Client: Which surface of the target, a (2Fe-2S)-binding protein from Aminiphilus, does this antibody Fv cover?

Target: MEHNRDDEGEEHMDWEKASQQTVVCAATGTTKRDVVRAIAQGAETVADVAAATGACGECCAENLQGILDVYLTALRVMRSGCG

Starting Fv: VH: QVQLQQSGPGLVKPSGTLSLTCAVSGASSSSRYLDSWVRQSPGRGLEWIGGISSKGGKFYSPSLKSRVTMSVDQPKNQFSLHLTSVTAADTAVYYCARMSIDSIYWGQGTLVTVSS VL: DIQLTQSPSSLSVSVGDRVTITCRASQATFSLWAWYQQKPGKAPKLLLYAGDLEQSGVPSRFSGSGSGTDFTLTISSLQPEDFATYYCQHLSSQAFFGGGTKVEIK

Co-folded model of the target and the binder:
Amino acid sequence: MEHNRDDEGEEHMDWEKASQQTVVCAATGTTKRDVVRAIAQGAETVADVAAATGACGECCAENLQGILDVYLTALRVMRSGCG
Amino acid sequence: QVQLQQSGPGLVKPSGTLSLTCAVSGASSSSRYLDSWVRQSPGRGLEWIGGISSKGGKFYSPSLKSRVTMSVDQPKNQFSLHLTSVTAADTAVYYCARMSIDSIYWGQGTLVTVSS
Amino acid sequence: DIQLTQSPSSLSVSVGDRVTITCRASQATFSLWAWYQQKPGKAPKLLLYAGDLEQSGVPSRFSGSGSGTDFTLTISSLQPEDFATYYCQHLSSQAFFGGGTKVEIK
């Protein structure tokens, strides 16, 4: 698992490079694979992911949001009305 | 599930216009997709021609954009390809496809031959 | 515009070999890569999406990896049914395909 620092020196997970088997919500055992599949099937928010995967949306929000940020950027083309 | 049915002529004269239509049926489970045309000529790879997003955005391959238009007939759930000024280099099998992140549905393919 | 360079263009290999196919983008991209398998006379079949997620029914010997500009498809132990042409695709504002890699029996 690779860790990146932001400008404030805080560690952030590099979710793009993380293993699909990485447990992202310890409370529920939810993996990156579970979250990415939910995003592929329409999830756009932490609440959507929690509903789809059973993940704890409050206690795992940072990790869930981090994965959402990576993958929703990639989905922008299919969400765009501009050519 | 989602099914794509292509229609349109398989023979086009040089300098003419290639026109194909793809009818989409069945319920899509994804709200995000790109309805695309892809072609493949003998001995060449897959070439994406263009696509229309689920929100109506139109995107065309830069190499073809001067000759291509796509349109949607929403009441009929159809999308169409028009490629103008065709030459023998445009002879290929043309596929329509609904591309989602986790799935793709292909039309049956149409061989279009550009010949006198 | 993003150009995709897929290598090698062909491979001559034996059953049991480890196969590696690489796709490189001309500029850094997100991890929304797809890999397709195509056999003669058929439409391409999606193998991997979102970089490394297996489509339903895809054998575990197929895996994907990479980020930024370089993405790799690996077949850990080639089986007879794996002789086919493989394509990468990057799904962005354009849905370009790589040039393809024909995997042939030696």

Consultant: It covers two helical stretches, around R33 to A40 and A74 to R79, plus nearby loops and the C-terminal tail. The structures and binding effects I describe are all computed, not measured. Binder residues carry HC or LC for the heavy or light chain, and unprefixed residues are the target's. Numbering is sequential along each chain. Each candidate is compared with the parent, the best design so far.

Client: Does the Fv bind the target better with LC Y49D?

Consultant: No, it is predicted to bind far worse. This framework tyrosine only grazes target R37 and A40, and with aspartate the complex has no reliable modelled arrangement. The ring may support the neighbouring loops, but its sparse contacts don't explain the loss.

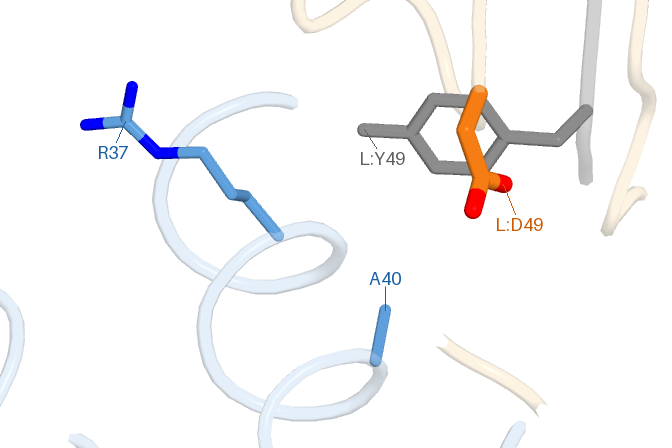
LC Y49D beside target R37 and A40, with the old side chain gray, the new one orange and target residues blue. Throughout, dashed lines are the polar contacts of just the one model drawn; a bond that most other predictions lack is treated as absent in the text.

Client: Suppose I introduce HC R32L. What happens to binding?

Consultant: Predicted binding stays about level. In CDR-H1, arginine forms a salt bridge with target E44, hydrogen-bonds to the I39 backbone and lies against G42, L75, M78 and R79. Leucine keeps the M78 and R79 contacts, while its loop gains hydrogen bonds to the backbone of A40 and Q41. These may offset what is lost.

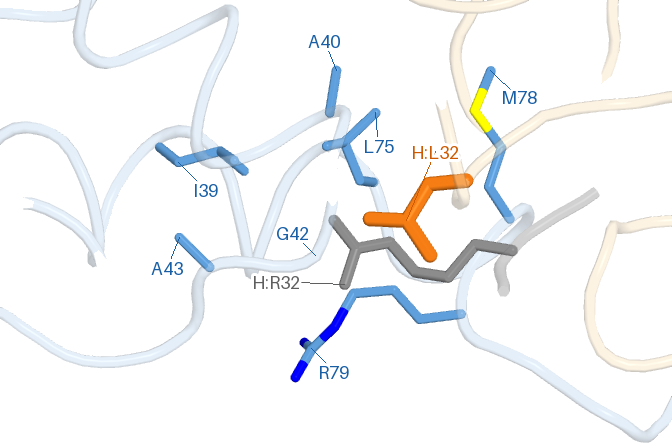
HC R32L among target I39, A40, M78 and R79.

Client: Rank LC F30Y against the parent: which binds more strongly?

Consultant: Neither; they look equivalent in the predictions. The CDR-L1 phenylalanine touches target A74, whereas tyrosine meets E16 and V70, apparently an even trade.

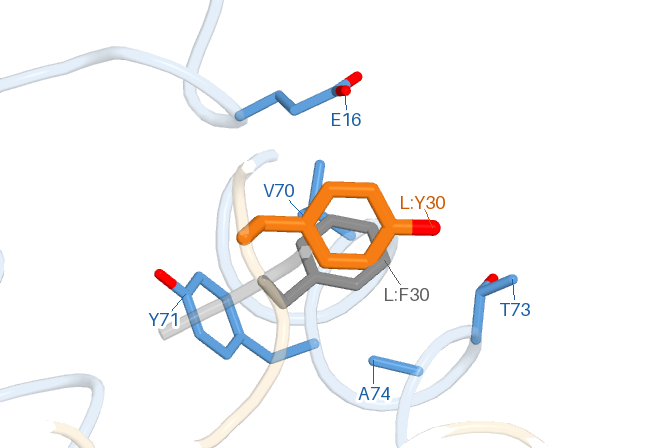
LC F30Y near target E16, V70 and A74, with the old binder overlaid on the new pose.

Client: Does LC S31R improve binding?

Consultant: No, it is predicted to weaken it. The CDR-L1 serine hardly reaches target E16. Arginine rests against that residue but also approaches target K32, so repulsion between positive charges may outweigh the added contact.

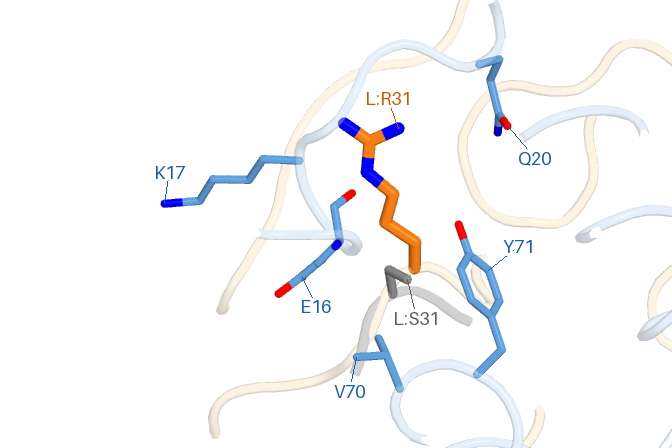
LC S31R with target E16, K17 and Q20.

Client: What happens if I introduce HC S53N?

Consultant: Predicted binding increases greatly, and this candidate becomes the parent. The CDR-H2 serine touches target M78 and hydrogen-bonds to the S80 backbone. Asparagine keeps both interactions and adds a hydrogen bond to the V77 backbone, so its longer amide seems well suited to bridging the exposed main chain where the helix ends.

Nearby, HC L34 settles against V77 and M78, and HC R32 gains a hydrogen bond to the A43 backbone, although HC S54 and HC K55 lose their contacts.

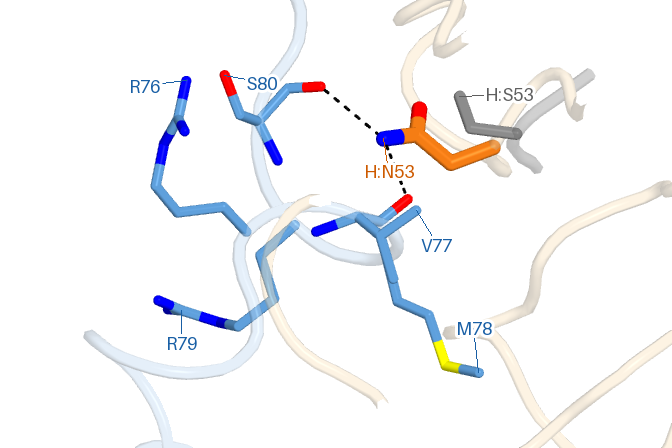
HC S53N beside target V77, M78 and S80.

Client: Which binds more strongly, HC F59N or this new parent?

Consultant: The parent, by a wide predicted margin. The CDR-H2 phenylalanine lies against target R76, V77 and G83, while asparagine holds no lasting contact. HC L34 also loses V77. A small polar group probably cannot replace the ring's broad nonpolar face.

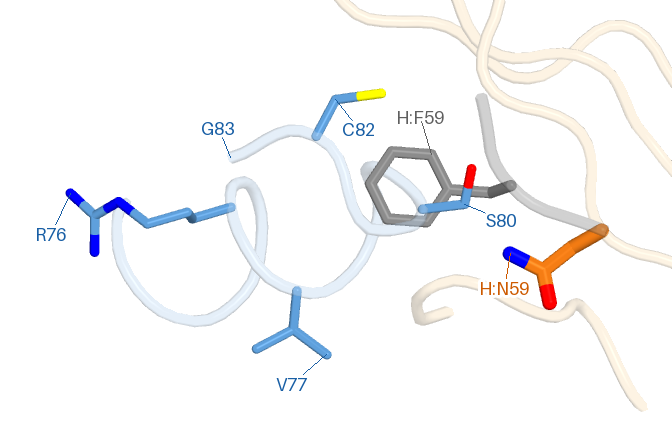
HC F59N with target R76, V77 and G83.

Client: Is binding better with LC F30K?

Consultant: No, it is computed to be worse. In this parent the ring touches target E16, V70, Y71 and A74, and lysine retains only V70. The salt bridge from LC D52 to R33 also disappears. A charged side chain may sit poorly on this largely nonpolar patch.

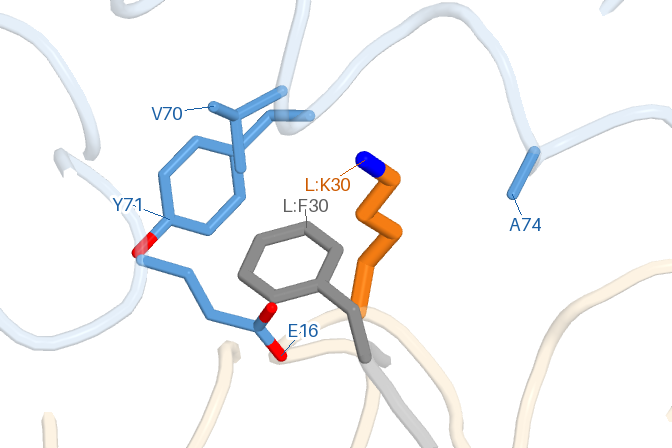
LC F30K against target E16, V70, Y71 and A74.

Client: Say I make HC Y33R. How does binding respond?

Consultant: It is expected to decrease. Either side chain only brushes target M78, so direct contacts explain little. HC R32 loses its contact with R79 and HC D102 its contact with A40, suggesting that the extra positive charge or the missing ring unsettles neighbouring residues.

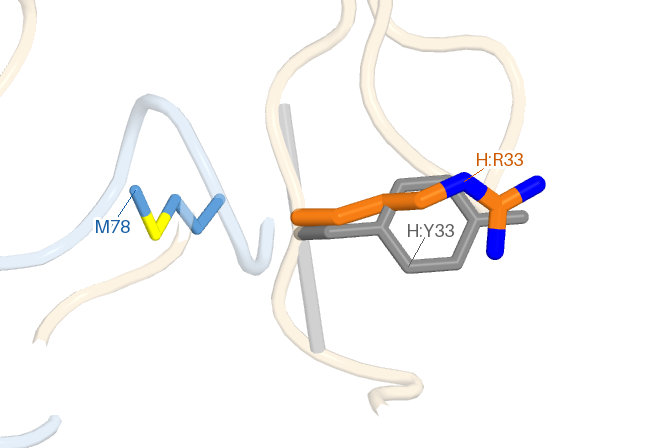
HC Y33R near target M78.

Client: How does HC F59Y rank against the parent?

Consultant: The parent is predicted to bind more strongly. Tyrosine still touches target V77 and G83 and adds hydrogen bonds to the R76 and S80 backbone, but both it and LC S93 cease to pack against R76. The new bonds may not repay that loss and the cost of taking the hydroxyl out of water.

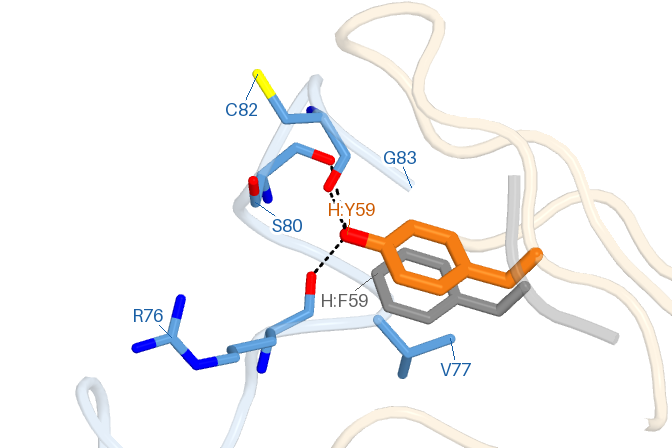
HC F59Y with target R76, V77, S80 and G83.

Client: Does the Fv bind better with LC L32I?

Consultant: Yes, predicted binding is better, and the mutation joins HC S53N in the parent. The CDR-L1 leucine contacts target Y71 and L75. Isoleucine keeps both and reaches A74 too. Branching closer to the backbone seems to fit this nonpolar surface more snugly without adding bulk.

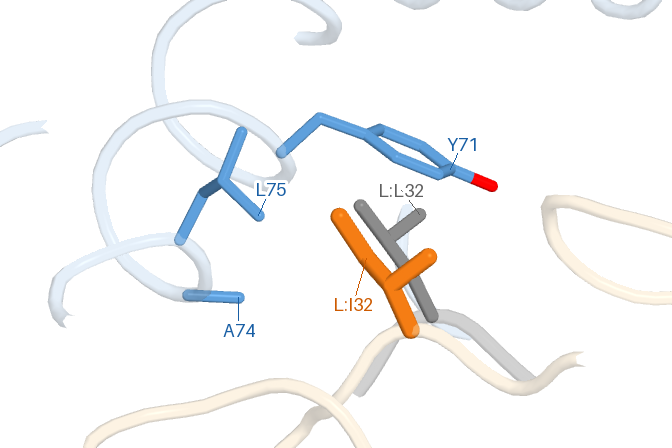
LC L32I against target Y71, A74 and L75.

Client: What happens if I introduce HC F59N into this parent?

Consultant: Predicted binding again falls sharply. Asparagine touches target V77 this time, but lacks the ring's contacts with R76 and G83. The light chain also loses its LC D52 salt bridge to R33 and its LC L53 contact with R37. The ring appears important in both backgrounds.

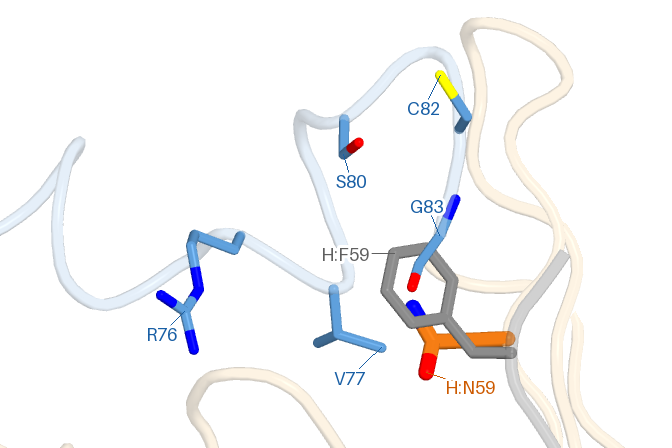
HC F59N beside target R76, V77 and G83.

Client: Between LC L53I and the parent, which is stronger?

Consultant: Neither; their modelled binding is about equal. Both side chains lie against target R33, V36 and R37, so this CDR-L2 site seems indifferent to where the chain branches.

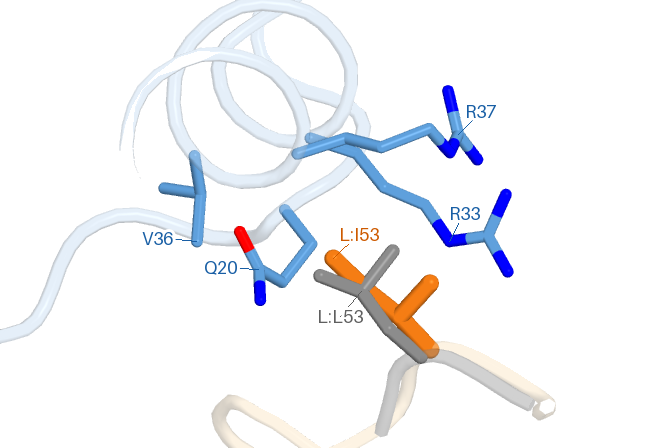
LC L53I alongside target R33, V36 and R37.

Client: Does HC R32A give better binding?

Consultant: No, the prediction is far worse. Alanine touches only target R79, giving up the E44 salt bridge, the hydrogen bonds to the I39 and A43 backbone, and the contacts with G42, L75 and M78. HC K55 picks up a salt bridge to E44, evidently without making up the difference. Since leucine is tolerated in the starting design, filling this space may matter more than the charge, though the parents differ.

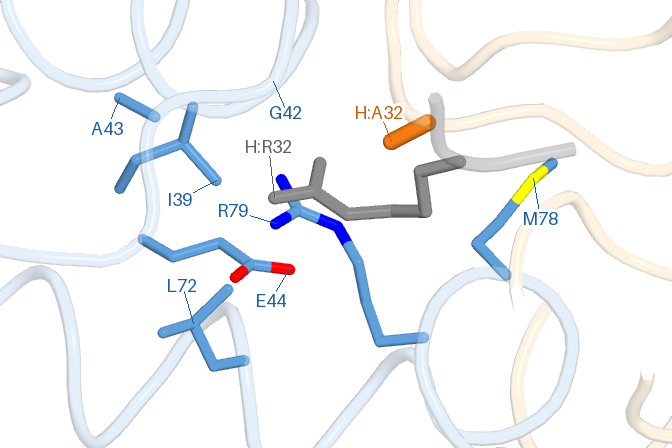
HC R32A among target I39, A43, E44, M78 and R79.

Client: If I introduce LC F30S, what does binding do?

Consultant: It is predicted to stay roughly put. Serine only skims target A74, where phenylalanine spans E16, V70, Y71 and A74. Heavy-chain contacts shift and may compensate: HC W48 meets V77 and HC K55 hydrogen-bonds to the R79 backbone, although HC R32 loses some packing. With serine and tyrosine both tolerated, lysine's penalty probably comes from its own charge or length more than from removing the ring.

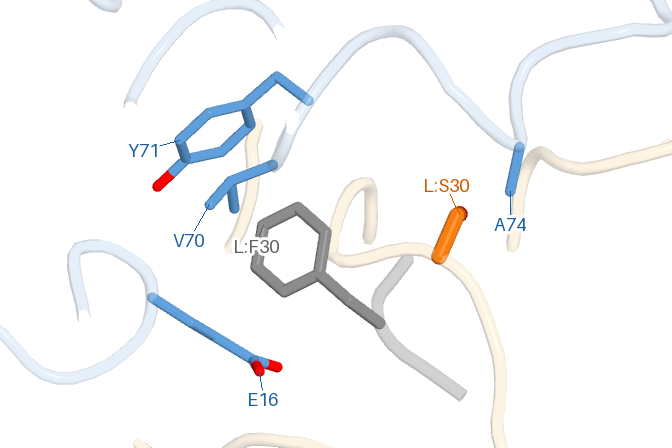
LC F30S near target E16, V70, Y71 and A74.

Client: Rank HC G57N against the parent.

Consultant: The parent has the stronger predicted binding. The CDR-H2 glycine sits at the fringe of target S80, G81 and C82. Asparagine finds no stable contact, while HC N53 loses its hydrogen bond to S80 and HC F59 loses G83. Glycine may leave room for the tail or permit a loop shape that holds it.

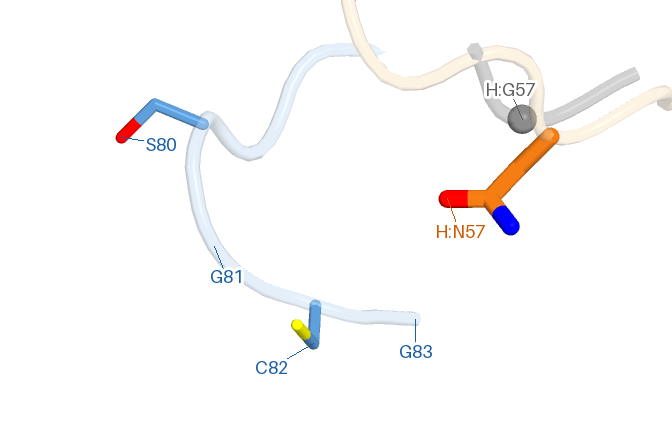
HC G57N beside target S80, G81, C82 and G83.

Client: Which design comes out best overall?

Consultant: The one carrying HC S53N and LC L32I. It is predicted to bind far better than the start, and its interface is modelled with confidence.

Final Fv: VH: QVQLQQSGPGLVKPSGTLSLTCAVSGASSSSRYLDSWVRQSPGRGLEWIGGINSKGGKFYSPSLKSRVTMSVDQPKNQFSLHLTSVTAADTAVYYCARMSIDSIYWGQGTLVTVSS VL: DIQLTQSPSSLSVSVGDRVTITCRASQATFSIWAWYQQKPGKAPKLLLYAGDLEQSGVPSRFSGSGSGTDFTLTISSLQPEDFATYYCQHLSSQAFFGGGTKVEIK

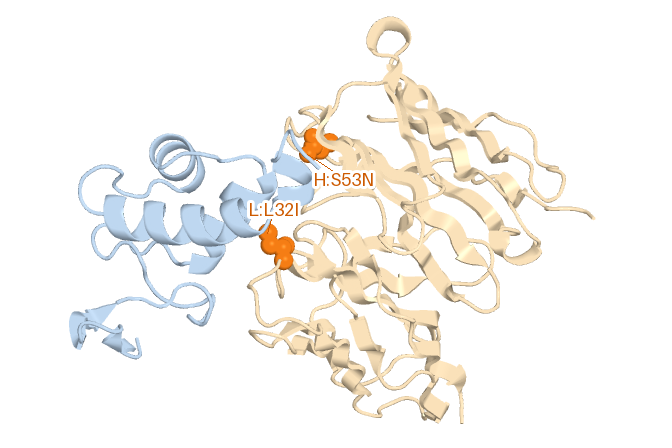
The whole final complex, with the target pale blue, the binder pale orange and the side chains that differ from the start as orange spheres.

Client: So what does this target want from a binder?

Consultant: The predictions favor a close fit around the target's R76 to G83 stretch: asparagine at HC 53 to hydrogen-bond with the backbone, phenylalanine at HC 59 for nonpolar packing, and glycine at HC 57 beside the tail. At HC 32 they favor a sizeable side chain, with arginine linking the I39 to E44 segment to M78 and R79. At LC 32 they favor isoleucine against Y71, A74 and L75.

There is more freedom at LC 30, which accepts phenylalanine, tyrosine or serine, and at LC 53, which accepts leucine or isoleucine. The predictions argue against shrinking HC 32 to alanine, putting asparagine or even tyrosine at HC 59, replacing LC Y49 with aspartate, and adding positive side chains at LC 30, LC 31 or HC 33.